Scientist: The starting design is a 91-residue minibinder against 4a-hydroxytetrahydrobiopterin dehydratase from Chromatiaceae.

Target: MRNESHKGESHEGPGWHGWTRRERPLRLERRLEFPDYEATRVFLEQAGELSEAMDVYPNLSFGRTYANLTIFADEDSGELTAQAQTFAERIEQLLG

Starting binder: QSEKRLVVVALEKSGEATVMTFPKSEEEKAKAAYRELAKEKGVDVDPDIEIERAKAGDEDIYTQQLKGALEVDPKHQNGIRIGLIEVEPKQ

Backbone model:
């Protein structure tokens, strides 16, 4: 019998550690650096696939060995959506 | 399943790129972002912004633009190309 995954992080920070929460406007920012062009390319391809799967499209700024991702809060609610936060967590899982 | 997307992109000959993605239903928001990005980069923009069409394929638009940006195109005027691209959803 397999156990269902359960996180005991109710008193810890959000699962998107490594991201920076900024105000005005509310957003999550992540800067990533890679050892070379191929690693950058592979990551961005994976991030693009995740965006398509989750319908979350961060603003991107990137070069040959870096990427900056920004996810803004939902304009209508003024909050970071659950989908946005899950996306950020999934990006961290890709990074390992 | 997904609706068409509009992608605002700036490709710089340095190998740097900026990408912003919008649902097709937010076309005016995408055009506003296009103008703002062009202003930031010092690029003149035709008041009648042309929406380019990406050809259908297996790759998503991030991957298509990433490859273009990472391959560096020395033919871009002033070292910067800004585009507004309509992308079909992946099948």
């Amino acid at each position: 019998m397999r156990n269902e995954s359960h996180k005991g992080e109710s008193h810890e920070g959000p699962g998107w550690h490594g991201w920076t929460r900024r105000e005005r406007p509310l957003r999550l920012e992540r800067r990533l650096e890679f050892p070379d062009y191929e690693a950058t390319r592979v990551f961005l391809e994976q991030a693009g696939e995740l965006s398509e799967a989750m319908d979350v499209y961060p603003n991107l700024s990137f070069g040959r060995t870096y990427a900056n991702l920004t996810i803004f809060a939902d304009e209508d609610s003024g909050e970071l959506t659950a989908q946005a936060q899950t996306f950020a967590e999934r990006i961290e899982q890709l990074l390992g | 399943q997904s609706e068409k997307r509009l992608v605002v992109v700036a490709l710089e000959k340095s190998g740097e790129a900026t990408v912003m993605t919008f649902p097709k239903s937010e076309e005016e928001k995408a055009k506003a972002a296009y103008r703002e990005l062009a202003k930031e980069k010092g690029v003149d923009v035709d008041p009648d912004i042309e929406i380019e069409r990406a050809k259908a394929g297996d790759e998503d638009i991030y991957t298509q633009q990433l490859k273009g940006a990472l391959e560096v195109d020395p033919k871009h005027q002033n070292g910067i190309r800004i585009g507004l691209i309509e992308v079909e959803p992946k099948q």

How does it sit?

Colleague: Every structure and outcome here is computed rather than measured. The binder's second strand pairs with a target strand, Ala17 and Val19 making backbone hydrogen bonds to target Phe62 and Leu60. Its second helix lays Tyr62, Leu66, Ala69 and Leu70 against the target. Binder Arg5 and Lys29 form salt bridges with target Asp55 and Glu75.

Scientist: That design is our incumbent. True or false: Asp60Lys+Val72Gln would cost it some binding.

Colleague: False; predicted binding is retained. On the second helix, Asp60 sits near the target's similarly charged Glu52, whereas lysine grazes target Glu45 and Glu49. Relieving that repulsion brings no evident gain in this pair. Loop position 72 makes no lasting contact either way.

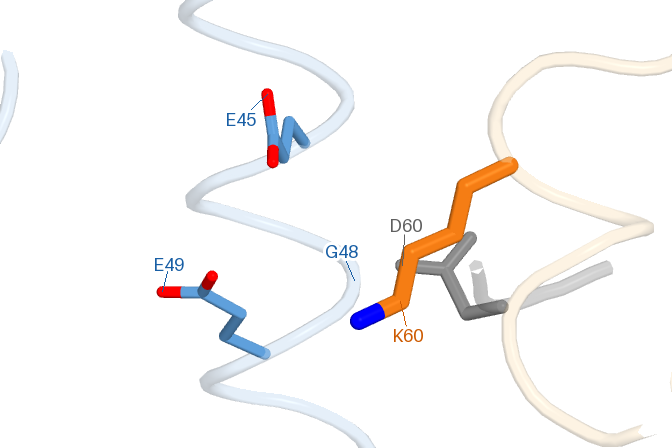
Asp60Lys beside target Glu45, Gly48 and Glu49, with the old side chain gray, the new one orange and target residues blue. Only one of the repeated predictions is pictured each time, with dashes for its possible hydrogen bonds; the description keeps to bonds found in a majority of the models.

Scientist: Is the binder improved by Ala17Leu+Thr21Arg?

Colleague: It appears not; modelled binding worsens. Both strand positions keep their contacts, Arg21 adds a salt bridge to target Glu52, and binder Thr18 gains a hydrogen bond to target Ser61. These contacts don't explain the loss, and neither mutation can be singled out.

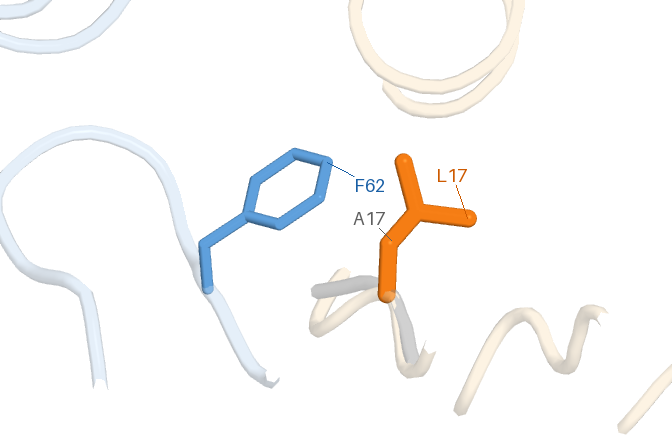
Ala17Leu beside target Phe62.

Scientist: Does the Ala69Glu variant hold on more tightly?

Colleague: Seemingly not; its predicted grip stays similar. This helix position stops touching target Phe62, and binder Val19 no longer rests against target Leu60. Both contacts seem dispensable here.

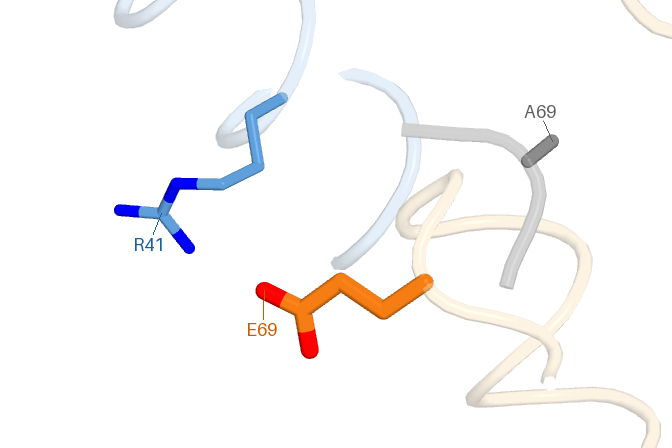
Ala69Glu with target Arg41.

Scientist: For Arg5Trp+Met20Leu, which way does binding move, if at all?

Colleague: Sharply downward, in the prediction. On the first strand, tryptophan still meets target Tyr57 but cannot replace the salt bridge to Asp55. Leu20 keeps methionine's contact with target Asn59, while binder Val19 loses its packing against target Leu60. The missing charge is a plausible cause, though this trial doesn't isolate it.

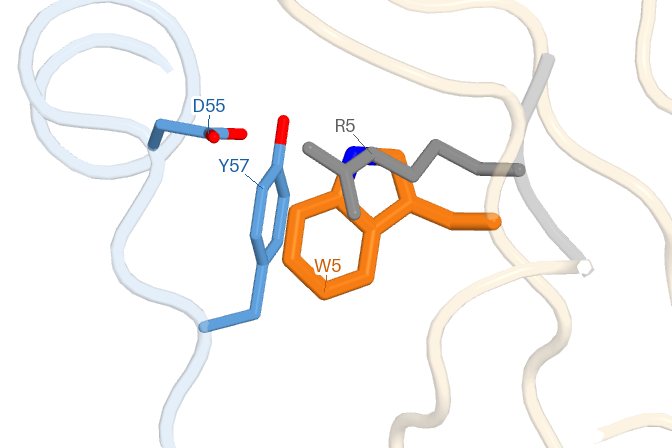
Arg5Trp beside target Asp55 and Tyr57.

Scientist: True or false: Tyr62Leu would weaken binding.

Colleague: False; binding is expected to hold. The helix tyrosine touches target Gly48, Tyr57 and Leu60, while leucine reaches only Leu60. A smaller hydrophobic side chain apparently suffices.

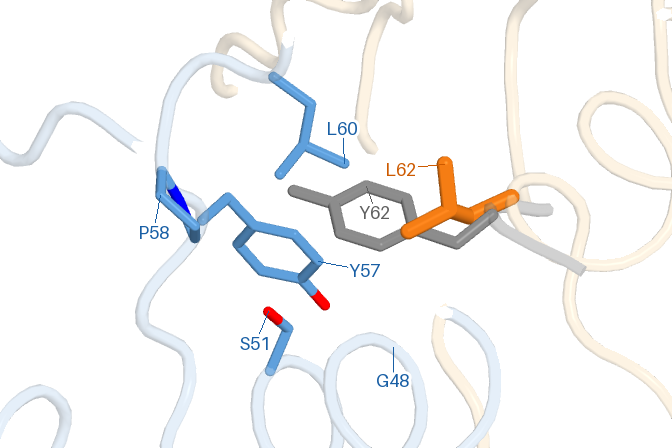
Tyr62Leu among target Gly48, Tyr57 and Leu60.

Scientist: Does Glu71Asp improve the binder?

Colleague: It appears not; computed binding is about the same. The helix glutamate only brushes target Tyr37, and the shorter aspartate hydrogen-bonds to it. Such a bond may gain little because it replaces bonds to water.

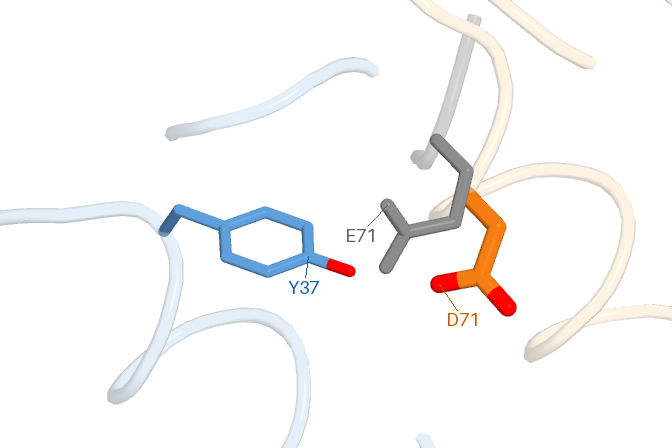
Glu71Asp beside target Tyr37.

Scientist: Does Asp60Tyr give a tighter hold?

Colleague: Seemingly not; the modelled grip loosens. The repulsion with target Glu52 goes, but tyrosine finds no stable partner. The binder shifts and its Tyr62 leaves target Leu60, which may account for the loss.

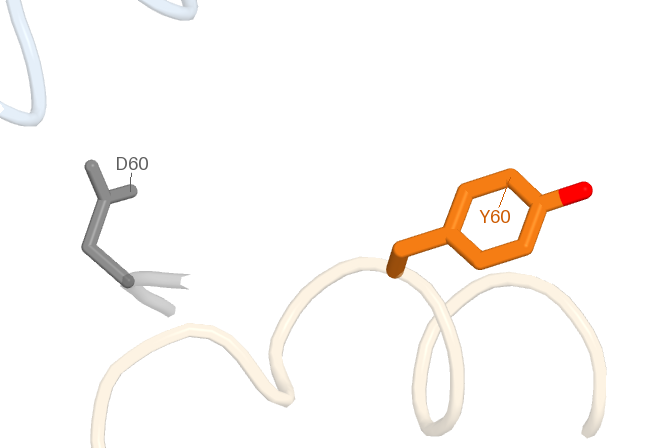
Asp60Tyr, with no target residue close enough to draw.

Scientist: What is the direction of any change with Lys67Gly?

Colleague: No real change is predicted. The helix lysine only skims target Glu45, and glycine skims target Tyr37, so there was probably little to lose. Binder Val19 also stops packing against target Leu60.

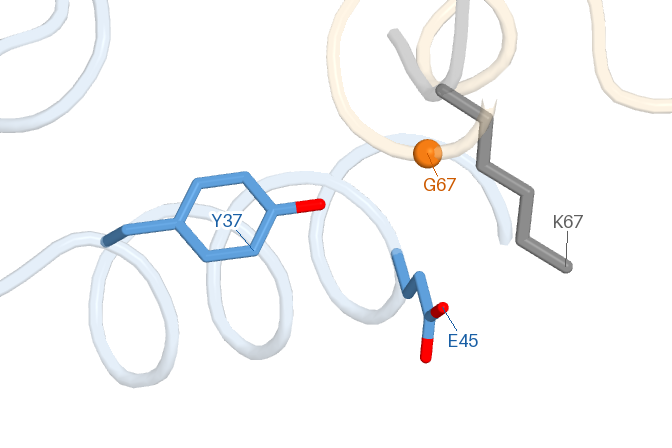
Lys67Gly with target Tyr37 and Glu45.

Scientist: True or false: Val19Ile+Lys75Pro would sacrifice some binding.

Colleague: False; modelled binding is preserved. Isoleucine, beta-branched like valine and well suited to a strand, keeps the backbone bond and packing with target Leu60 and also reaches Phe62, without apparent benefit. Loop position 75 has no steady partner before or after.

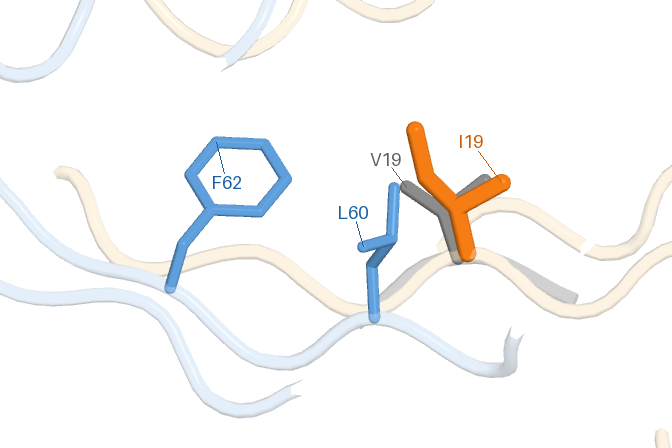
Val19Ile beside target Leu60 and Phe62.

Scientist: Is Lys90Glu an improvement?

Colleague: It appears not; predicted binding is far worse. This lysine near the binder's end only grazes target Glu52, and glutamate makes no lasting contact. Yet the pose shifts: binder Glu16 loses its hydrogen bond to target Tyr66, and binder Val19 and Tyr62 lose their packing with target Leu60. Reversing a charge near an acidic surface may disturb the whole fit.

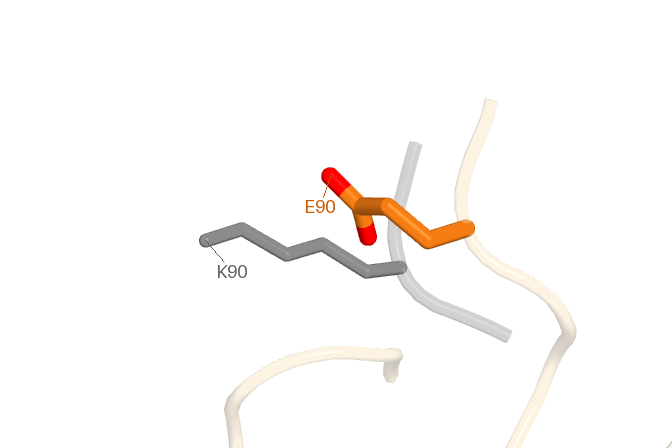
Lys90Glu, with no target residue near enough to show.

Scientist: Does the Lys29Arg+Glu71Asp variant grip more tightly?

Colleague: Seemingly not; its computed grip is similar. On the first helix, arginine preserves the salt bridge to target Glu75, suggesting either positive residue serves. Asp71 makes no steady contact this time, so its earlier hydrogen bond looks fragile.

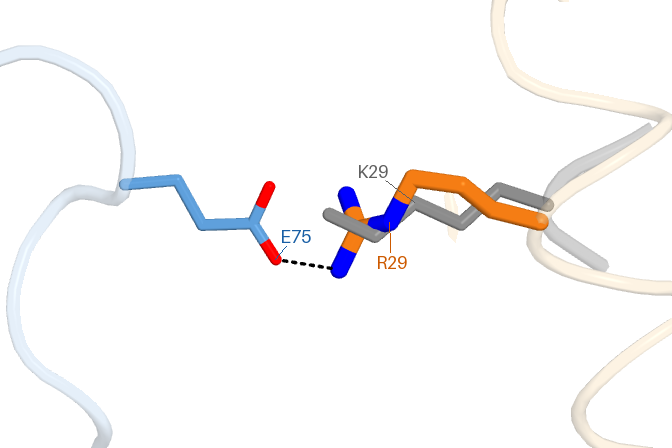
Lys29Arg beside target Glu75.

Scientist: Which way, if any, does Arg5Ala+Tyr62Ile move binding?

Colleague: Downward: predicted binding deteriorates greatly. Alanine gives up both target Asp55 and Tyr57. Isoleucine exchanges tyrosine's contacts with target Gly48, Tyr57 and Leu60 for Leu44. Either mutation could contribute.

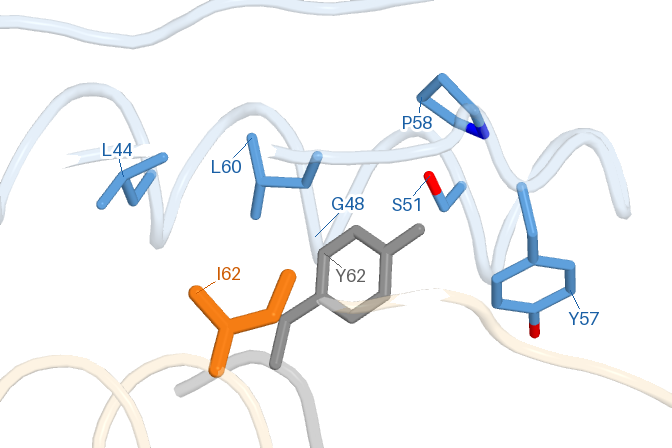
Tyr62Ile among target Leu44, Gly48, Tyr57 and Leu60.

Scientist: True or false: Arg5Asn would cost some binding.

Colleague: True, binding is predicted to fall. Short, neutral asparagine loses the salt bridge to target Asp55 and scarcely reaches Tyr57. This trial isolates position 5 and suggests that arginine's combination of charge and reach matters.

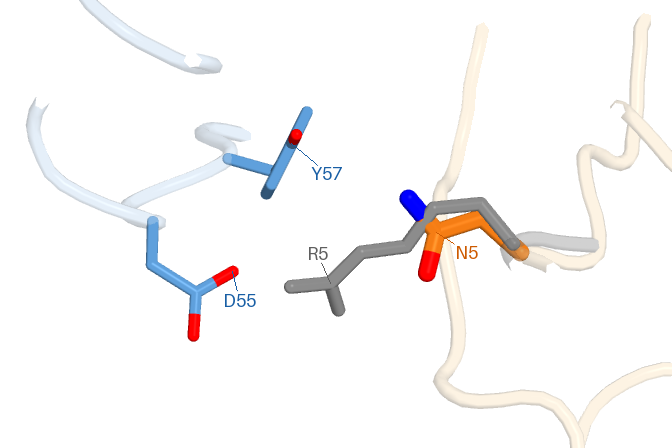
Arg5Asn beside target Asp55 and Tyr57.

Scientist: Is the binder better with Thr18Tyr+Thr21Asn?

Colleague: It appears not; expected binding hardly changes. On the pairing strand, Tyr18 leans on target Ser61, which threonine only brushed, and Asn21 keeps the contact with target Tyr57. The starting design remains the incumbent.

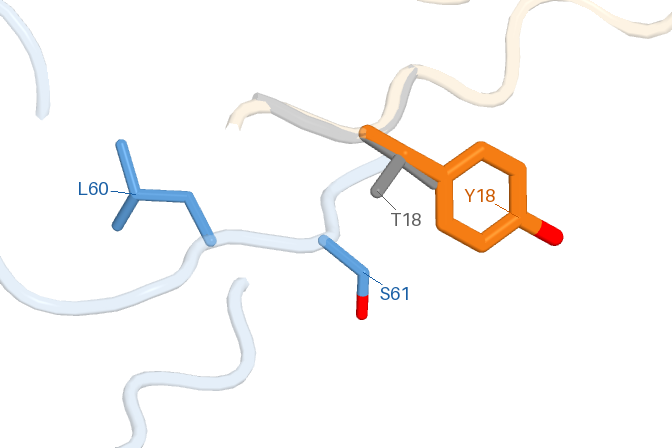
Thr18Tyr beside target Leu60 and Ser61.

Scientist: Does Glu59Gly+Leu70Asp hold the target more tightly?

Colleague: Seemingly yes; predicted binding improves, and this becomes the incumbent. Position 59 has no steady contact either way, and Asp70 loses leucine's packing with target Tyr37 and Arg41 and its backbone bond to Arg64. Along the same helix, however, binder Asp60, Ile61 and Tyr62 gain contacts with target Glu45, Tyr57 and Ala47, respectively. The helix may settle more favorably, although binder Val19 loses its packing with target Leu60. Neither mutation can take the credit alone.

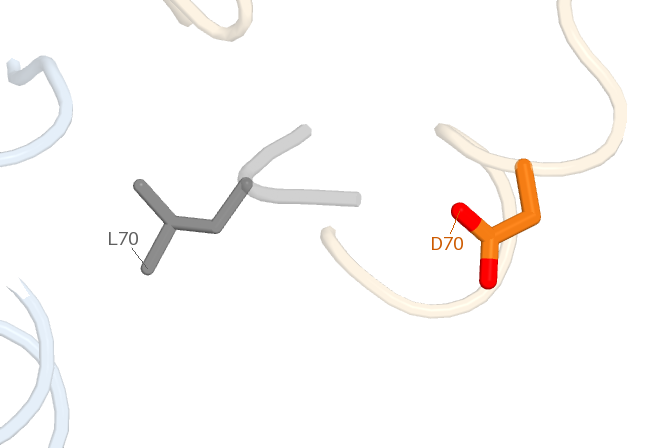
Leu70Asp, with no target residue close enough to draw.

Scientist: With Asp58Ile added to that incumbent, what is the direction of any change?

Colleague: Upward: modelled binding improves, and the mutation is carried forward. The helix aspartate had no stable partner, whereas isoleucine nestles against target Glu52 and Tyr57 and makes a backbone hydrogen bond to Glu52. Replacing an acid with a hydrophobic side chain plausibly suits this acidic and aromatic patch. The previous trial's new contacts disappear, while binder Gln65 and Leu66 gain target Phe62 and Gly63.

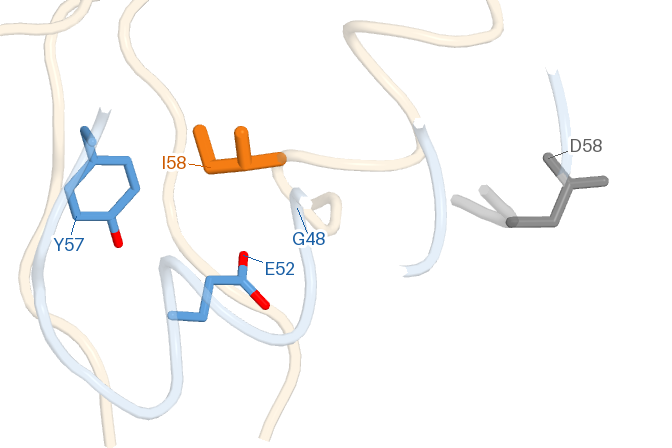
Asp58Ile beside target Gly48, Glu52 and Tyr57.

Scientist: True or false: Gly57Ser would cost this new incumbent some binding.

Colleague: False; computed binding stays about level, so the incumbent stands. Either loop residue just brushes target Glu52. Binder Leu66 trades target Gly63 for Thr40, and binder Asp60 no longer sits close to target Glu45, with no evident net benefit.

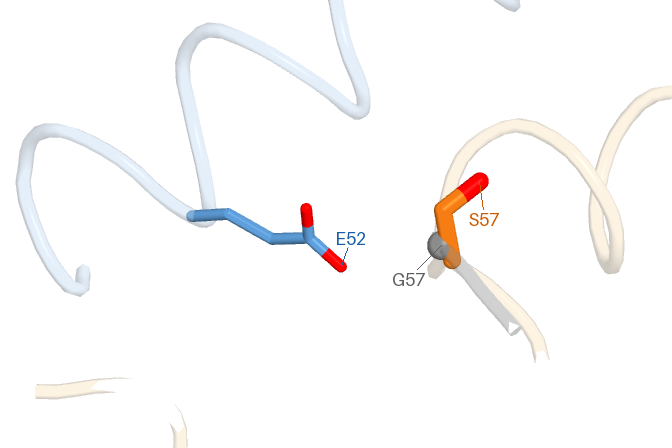
Gly57Ser beside target Glu52.

Scientist: Which design ranks highest overall?

Colleague: The one carrying Asp58Ile+Glu59Gly+Leu70Asp. It is predicted to bind far better than the start, with a confidently modelled interface in which its Asp70 now forms a salt bridge with target Arg64.

Its sequence: QSEKRLVVVALEKSGEATVMTFPKSEEEKAKAAYRELAKEKGVDVDPDIEIERAKAGIGDIYTQQLKGADEVDPKHQNGIRIGLIEVEPKQ

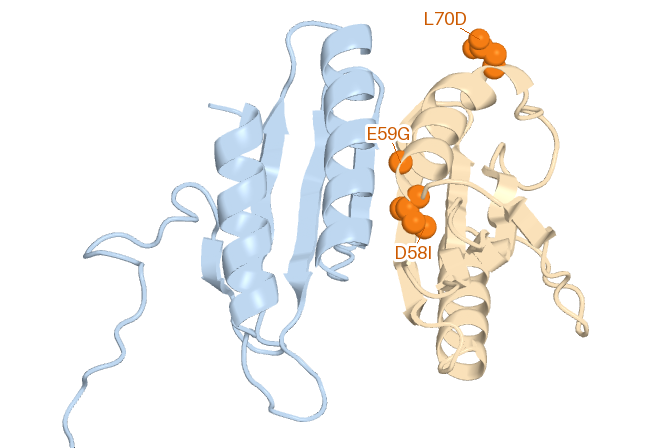
The final complex, with the target pale blue, the binder pale orange and side chains that differ from the start as orange spheres.

Scientist: What does this target want from a binder?

Colleague: The predictions favor a strand whose positions 17 and 19 pair with the backbone of target Phe62 and Leu60, and an arginine at 5 that reaches target Asp55 and Tyr57. At 29, lysine or arginine serves opposite target Glu75. On the second helix, they favor isoleucine at 58, with Gly59 and Asp70 taken together. Binder Tyr62 and Leu66 supply hydrophobic packing around target Leu44 and Phe62, and leucine is tolerated at 62 in the starting design.

They argue against replacing binder Arg5, putting tyrosine at 60 or glutamate at 90, and combining Leu17 with Arg21. An added contact often brings no predicted gain, so judge each mutation by how the whole interface settles.